# Reading a Nanobody Interface on a DUF3572 Family Protein

The target is a DUF3572 family protein from Phaeovulum, possibly one domain of a longer chain.

Target sequence: MRIGQDTAEDLAASATIWLAGDPEIAGGFLSATGLAPEDLAQVAGDRGFLLAVLDYLLQRDDWVLAFARDQGIDPALPMLARQVLAGRAGMNWT

Starting nanobody, numbered sequentially along the chain: QVQLVESGGGLVQAGGSLRLSCAASGSIDDILAMGWYRQAPGKQRELVAAILDFDLIIYADSVKGRFTLSRDNAKNTVYLQMNSLKPEDTAVYYCNVRSYESYWGQGTQVTVSS

The two are predicted to dock like this:
Amino acid sequence: MRIGQDTAEDLAASATIWLAGDPEIAGGFLSATGLAPEDLAQVAGDRGFLLAVLDYLLQRDDWVLAFARDQGIDPALPMLARQVLAGRAGMNWT
Amino acid sequence: QVQLVESGGGLVQAGGSLRLSCAASGSIDDILAMGWYRQAPGKQRELVAAILDFDLIIYADSVKGRFTLSRDNAKNTVYLQMNSLKPEDTAVYYCNVRSYESYWGQGTQVTVSS
């Protein structure tokens, strides 16, 4: 199963929307990234933000399964999307 | 006890326009996101556009510049203006309301002929 760059970004955007609907998951993400809720409008389209969202989601198999079930998608897609985004964005050390 | 009423789909020629609407009613305490997803036959459901708190709007890359999402908060209604439609936009379009849980509409067919 292969996905393109645009599909990977769209999947990560969907994951962002999904985690925003659960205050505990969203709160953990904001804590882990150091973002405040009001910062989201400024970063929500950034590849680095989208990669961070997928990395966070992928820490828990139950979250991946819940997200995939909510979206009606193959639960393997979040990892594929993460790999696609990381291949272009993740080569610089921070 | 949440009801979503979708309208506006149909058949249109390439380059044409359609406007979808989705009205939410019932016991939705805190709406965190409203928007649209689509699914073409044999494909995975994908985001089209969603509006979150603070008037943050997220668009799929494939629709940026062609589709515009707007919201009427007094009516709990979102509208998707779809311009410059292409055959690859053909799909069933689903309204989504995200609060504590997700609520999905029944879907409305959009077909773009070449």

Every structure and ranking here is a model's prediction, so experiments could show different binding behavior.

## Where CDR2 and CDR3 meet the target

What happens when the starting nanobody takes Leu52Phe/Arg98Lys, one substitution in CDR2 and one in CDR3? The variant ranks lower in predicted binding, so the starting design remains the incumbent. Phe52 is a bulkier, aromatic replacement for Leu52, while Lys98 keeps the positive charge of Arg98. Neither design has a trustworthy modelled placement on the target, so contacts cannot explain the result or divide it between the two substitutions.

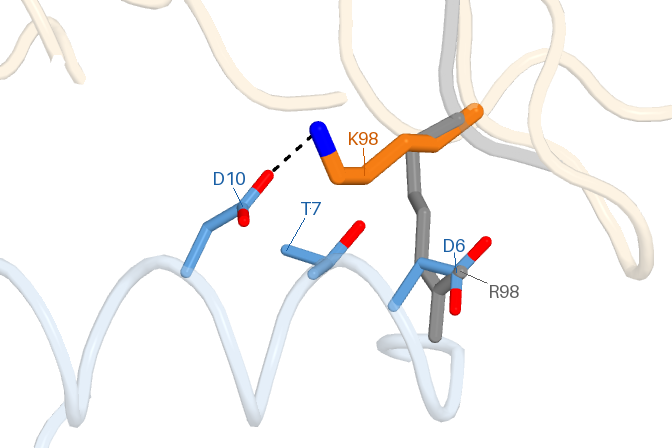
Arg98Lys in close-up, old side chain gray, new one orange and target residues Asp6, Thr7 and Asp10 blue, with the old binder laid onto the new pose. Only one of the repeated predictions is pictured each time, with dashes for its possible hydrogen bonds; the discussion ignores those that don't recur across predictions.

Would a different aromatic residue serve at position 52, using Leu52Tyr alone? This variant also ranks lower, and the incumbent keeps Leu52. Tyrosine adds a polar hydroxyl to an aromatic ring, but the placement is again too uncertain to say what either side chain touches. The ranking counts against Tyr52 here; the structure offers no reason.

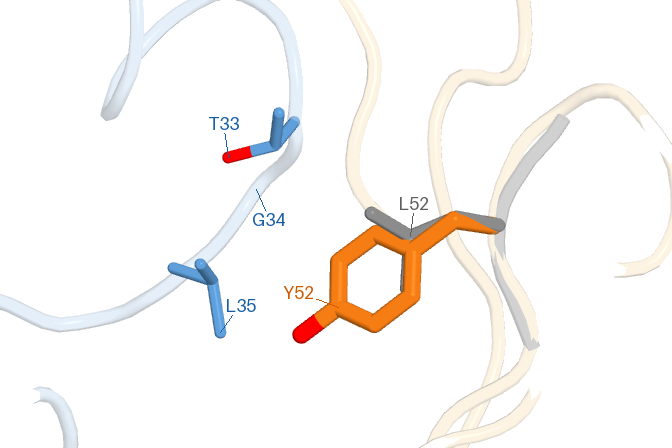
Leu52Tyr in close-up with target residues Thr33, Gly34 and Leu35, the old binder laid onto the new pose.

Now consider Phe54Ile/Tyr100Lys, which replaces an aromatic residue in CDR2 and another in CDR3. How does the pair fare? It ranks higher and becomes the incumbent. There was no dependable placement before; now Ile54 rests against the target's Leu40, and Lys100 lightly grazes its Gly21. Two greasy aliphatic side chains meeting is favorable chemistry, which may help at position 54. Still, the substitutions arrive together, so the gain belongs to the pair.

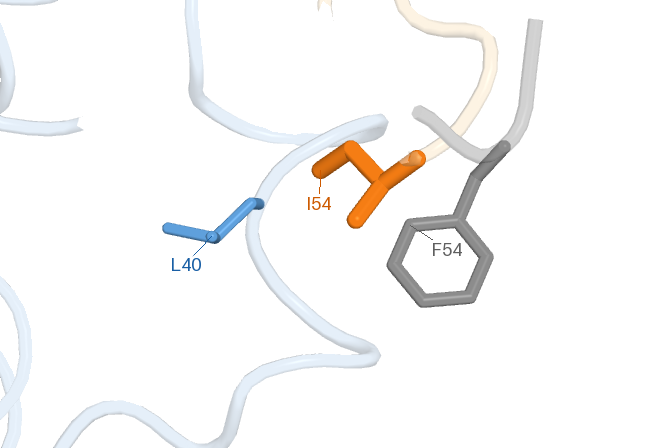
Phe54Ile in close-up with the target's Leu40.

Can CDR2 tolerate Leu52Pro/Ile54Val? The variant ranks far lower, so Leu52 and Ile54 stay. In the incumbent, Leu52 makes slight contact with the target's Ile17 and Ala20, while Ile54 sits against Leu40. With both replaced, the model no longer gives a reliable placement. Proline restricts the backbone, which may disturb the loop, whereas valine is only a little smaller than isoleucine. The pair does not show which substitution does the damage.

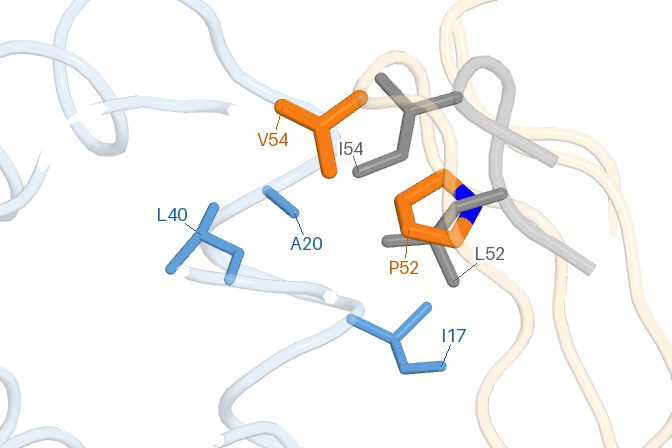
Ile54Val and Leu52Pro in close-up with target residues Ile17, Ala20 and Leu40.

## Position 98 in CDR3

Arg98Lys returns, this time alone and on an incumbent with a defined placement. Does it help? It ranks higher, and Lys98 is carried forward. Arg98 had used its side chain to hydrogen-bond to the backbone of the target's Trp18, while also touching Trp18 and Gly21. Lys98 instead lies against Ile17 and Trp18 and forms a salt bridge with the target's Asp70. That pairing of opposite charges is a plausible source of the gain. Elsewhere, the binder's Leu52 gains contact with Ile17, and its Leu56 with Leu40.

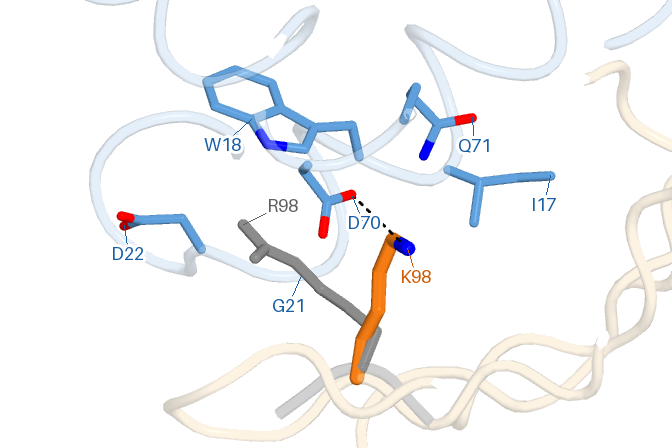
Arg98Lys in close-up with target residues Ile17, Trp18, Gly21, Asp22, Asp70 and Gln71.

If Trp18 is nearby, might an aromatic partner do even better, through Lys98Tyr? The variant ranks far lower, and the incumbent retains Lys98. The substitution gives up lysine's contacts with Ile17 and Trp18 and its salt bridge with Asp70, and no dependable placement replaces them. Perhaps tyrosine's bulky, rigid ring cannot occupy the space that a slender, flexible chain can.

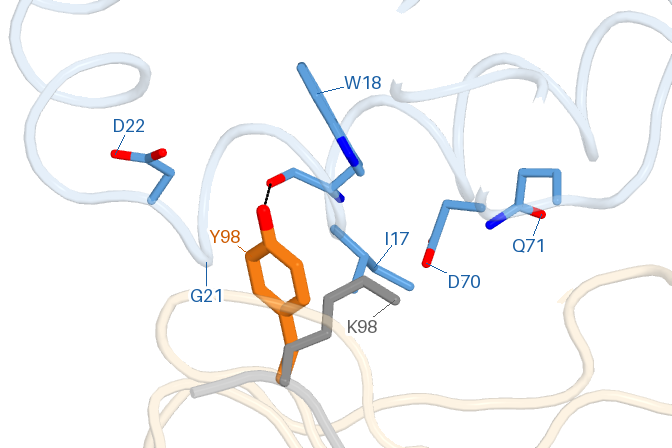
Lys98Tyr in close-up with target residues Ile17, Trp18, Gly21, Asp22, Asp70 and Gln71.

## CDR1 beside the CDR2 loop

What do Leu32Glu in CDR1 and Ala50Met in CDR2 do together? The variant ranks far lower and is set aside. In the incumbent, Leu32 lies against the target's Gly21 and Pro23, and the small Ala50 fits against Ile17. Both contacts disappear along with a reliable placement. Placing glutamate's negative charge on a largely nonpolar patch is a likely problem, but methionine's extra size at position 50 could matter too. This pair cannot separate them.

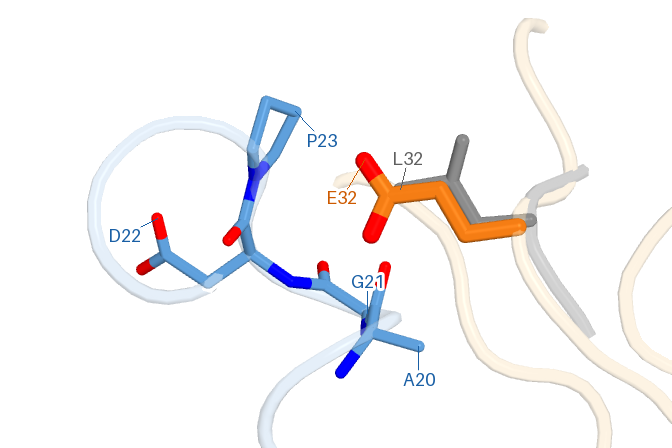
Leu32Glu in close-up with target residues Ala20, Gly21, Asp22 and Pro23, the variant laid onto the earlier design's pose.

Leu56 of CDR2 touches Leu40 and Ala41 on the target. Would the much larger side chain of Leu56Trp find more to hold? It does find more, yet the variant ranks lower and Leu56 remains. Trp56 keeps both contacts and adds Thr16 and Ala44. The contact list therefore does not explain the drop; it shows instead that a wider footprint need not mean stronger predicted binding.

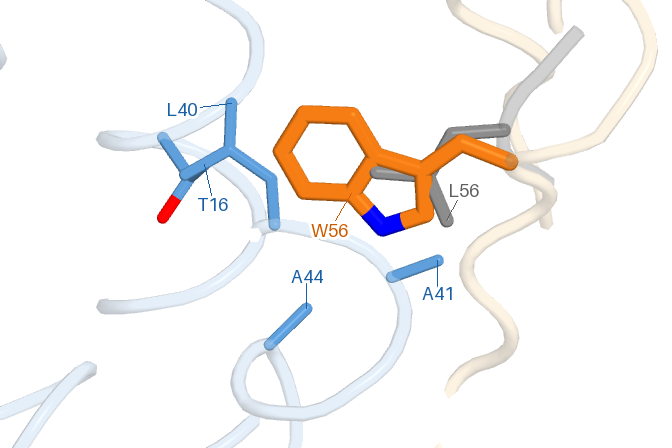
Leu56Trp in close-up with target residues Thr16, Leu40, Ala41 and Ala44.

Back in CDR1, how does the modest trim Leu32Val change the ranking? The variant ranks higher, making Val32 part of the incumbent. Leu32 touched Gly21 and Pro23; Val32 touches Ala20 and Gly21. A compact, greasy side chain may simply suit these small target residues better. The gain comes despite lost contacts elsewhere: the binder's Leu52 leaves Ala20, Leu56 leaves Leu40, and Ile58 leaves Ile17.

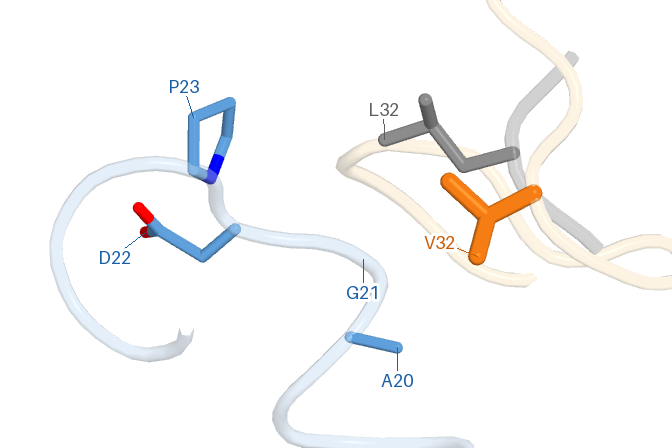
Leu32Val in close-up with target residues Ala20, Gly21, Asp22 and Pro23.

Could position 32 shrink further while position 50 grows, as in Val32Ala/Ala50Leu? This variant ranks far lower, and neither substitution is kept. Val32 had rested on Ala20 and Gly21, with Ala50 just reaching Ile17. The reliable placement is lost. Alanine may offer too little greasy surface at position 32, though the larger Leu50 could equally be responsible.

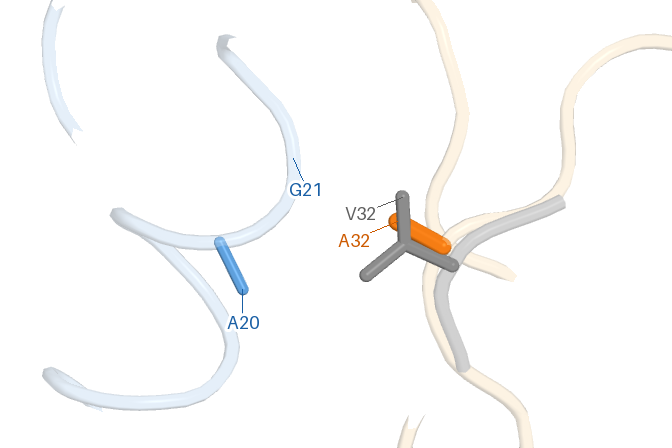
Val32Ala in close-up with target residues Ala20 and Gly21, the variant laid onto the earlier design's pose.

## The outer part of CDR2, with CDR3 alongside

Next comes Ile58Ser/Lys98Gln, which makes one CDR2 position small and polar and removes a charge from CDR3. Does the interface hold? No: the variant ranks far lower, and the incumbent keeps Ile58 and Lys98. Ile58 only lightly meets the target's Ala13, while Lys98 lies against Ile17, Trp18 and Gly21. The new design has no dependable placement. Serine offers little greasy surface, a possible weakness, but the effect of glutamine is not yet separable.

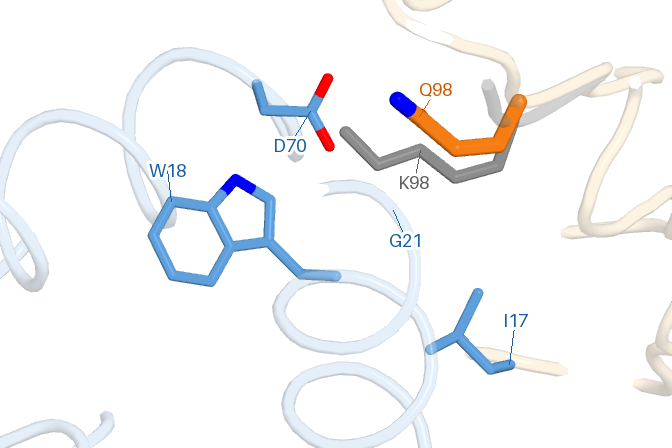
Lys98Gln in close-up with target residues Ile17, Trp18, Gly21 and Asp70, the variant laid onto the earlier design's pose.

Keep the same glutamine but change its partner: what does Ile58Phe/Lys98Gln do? It ranks higher and becomes the incumbent. Phe58 reaches Ala13, Thr16, Ile17 and Ala44, far more than Ile58 did, while Gln98 still touches Ile17 and Trp18. Compared with the previous variant, only position 58 differs, so with Gln98 present, phenylalanine is clearly favored over serine. Its broad, greasy ring probably covers this patch better. Whether Gln98 itself helps remains unknown. Nearby, the binder's Tyr37 gains contact with Ser14, its Asp61 no longer crowds the like-charged Asp10, and Ser102 trades a hydrogen bond to Asp70 for simple contact.

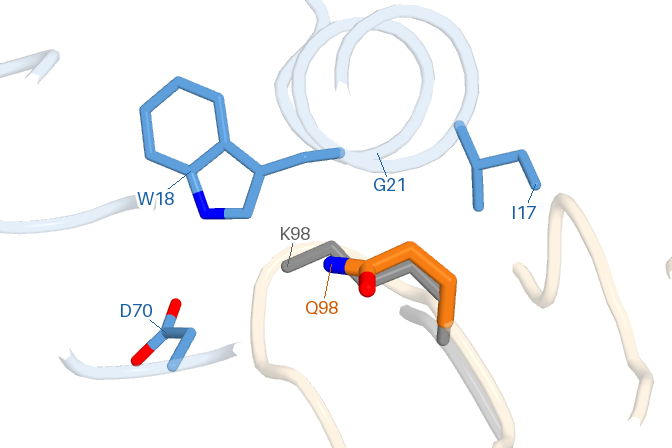
Lys98Gln in close-up with target residues Ile17, Trp18, Gly21 and Asp70.

How does CDR2 respond to Leu56Ile/Tyr59Asp? The variant ranks far lower, and both substitutions are dropped. Leu56 had been touching Ala44, and Tyr59 only skimming Asp10. Neither contact survives in a reliable placement. Asp59 would bring a negative charge toward the target's negative Asp10, a plausible source of repulsion, but the pair leaves the role of Ile56 open.

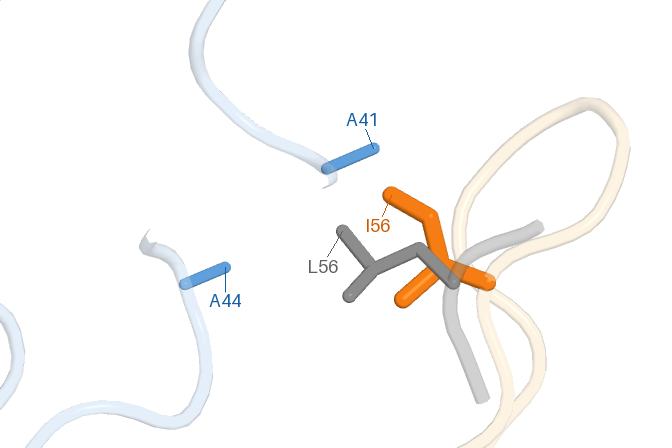
Leu56Ile in close-up with target residues Ala41 and Ala44, the variant laid onto the earlier design's pose.

## CDR1 again, then the edges of CDR2 and CDR3

What if CDR1 takes the neighboring substitutions Val32Ser/Ala33Ile? The variant ranks far lower, so Val32 and Ala33 remain. Val32 had covered Ala20 and Gly21, while Ala33 sat against Ile17. The model finds no trustworthy placement for the replacements. Serine's polarity is a poor match for a nonpolar patch, and isoleucine is much bulkier than alanine; either could contribute.

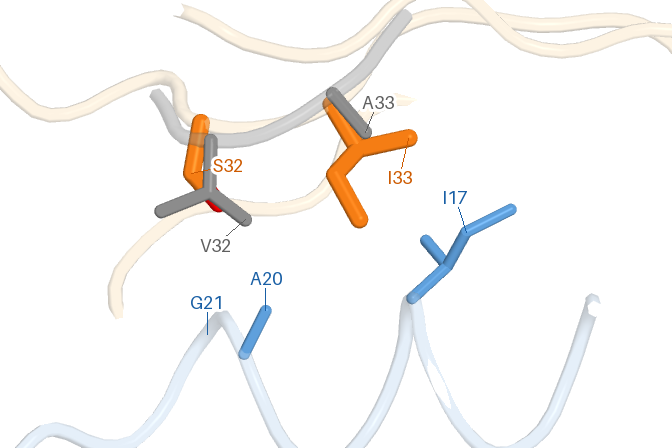
Val32Ser and Ala33Ile in close-up with target residues Ile17, Ala20 and Gly21.

Can smaller, branched side chains work in Leu56Val/Ser99Thr, spanning CDR2 and CDR3? The variant ranks higher and replaces the incumbent. Leu56 touched Ala44; Val56 touches both Ala41 and Ala44. Thr99, like Ser99 before it, only grazes Gly21. Valine's compact shape may suit the two alanines, though threonine's share is not isolated. Elsewhere, the binder's Leu47 loses contact with Ala13, and its Asp61 moves clear of the like-charged Glu9.

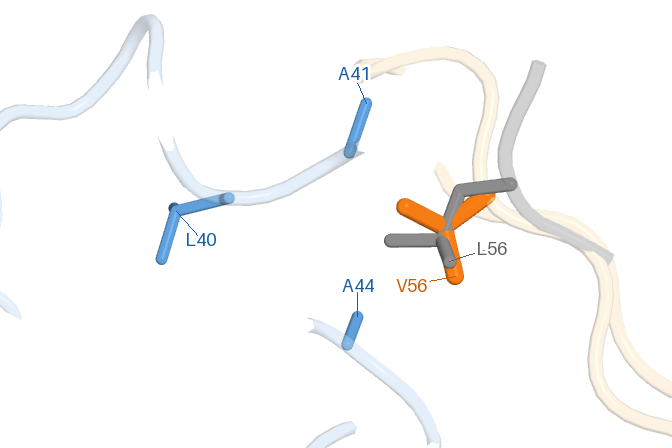
Leu56Val in close-up with target residues Leu40, Ala41 and Ala44.

Tyr59 barely meets Asp10, so is it free to change, as in Tyr59Pro? The variant ranks far lower, and Tyr59 stays. Pro59 has no lasting contact with the target, but losing so slight a touch hardly explains so large a drop. Proline's restraint on the backbone may disturb the loop. Since this substitution is made alone, the loss is its own.

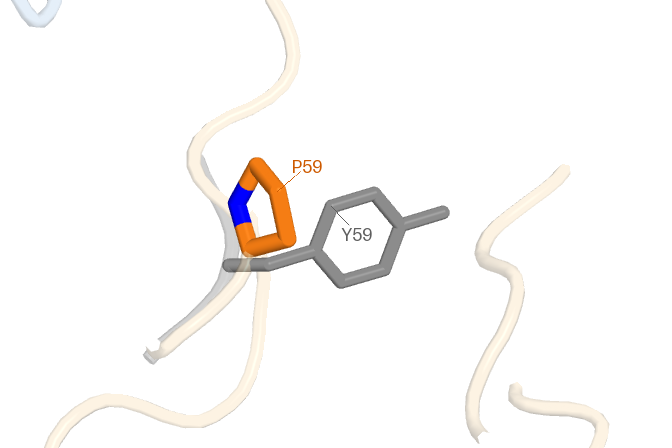
Tyr59Pro in close-up, with no target residue near enough to be drawn.

## The whole interface

The overall best is the variant carrying Leu56Val/Ser99Thr on top of the earlier retained substitutions. It ranks far higher than the starting design and has a confident predicted interface.

Final nanobody sequence: QVQLVESGGGLVQAGGSLRLSCAASGSIDDIVAMGWYRQAPGKQRELVAAILDIDVIFYADSVKGRFTLSRDNAKNTVYLQMNSLKPEDTAVYYCNVQTKESYWGQGTQVTVSS

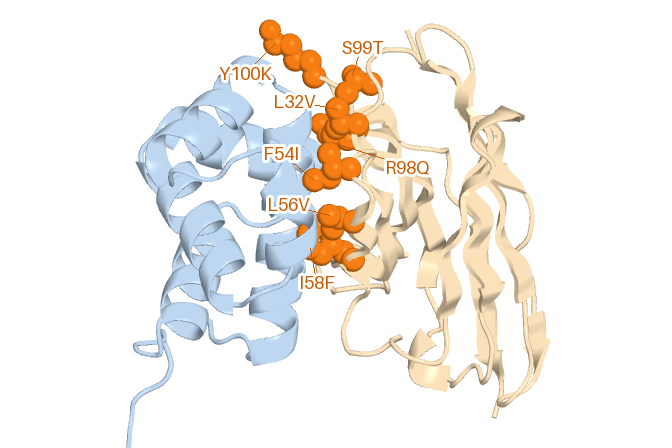
The whole final complex, target pale blue and binder pale orange, with side chains that differ from the start as orange spheres.

## What this target wants from a binder

The predictions favor a greasy CDR1 and CDR2 surface, fitted by size. At position 32, valine beats leucine against Ala20 and Gly21; glutamate, alanine and serine all appear in failed pairs, so their individual costs are uncertain. Leu52 against Ile17 is worth keeping, as is Ile54 against Leu40. Position 56 favors compact valine beside Ala41 and Ala44, with tryptophan disfavored despite its extra contacts. At position 58, phenylalanine covers Ala13, Thr16, Ile17 and Ala44, and clearly outranks serine when Gln98 is present.

In CDR3, position 98 favors a flexible chain against Ile17 and Trp18. Lysine outranks arginine and tyrosine in direct comparisons, while glutamine works alongside Phe58. Lys100 adds a backbone hydrogen bond with Gly21 and contact with Asp22. Framework residues help too: Gln44 and Trp104 use their side chains to hydrogen-bond to the target's backbone at Asp74 and Asp70.

The predictions advise against proline at position 59, and caution against enlarging Ala50 or Ala33, though those losses came in pairs. Extra negative charge also looks risky near the target's acidic residues: the binder's Asp61 still sits close to Asp6, an unresolved blemish in the final design.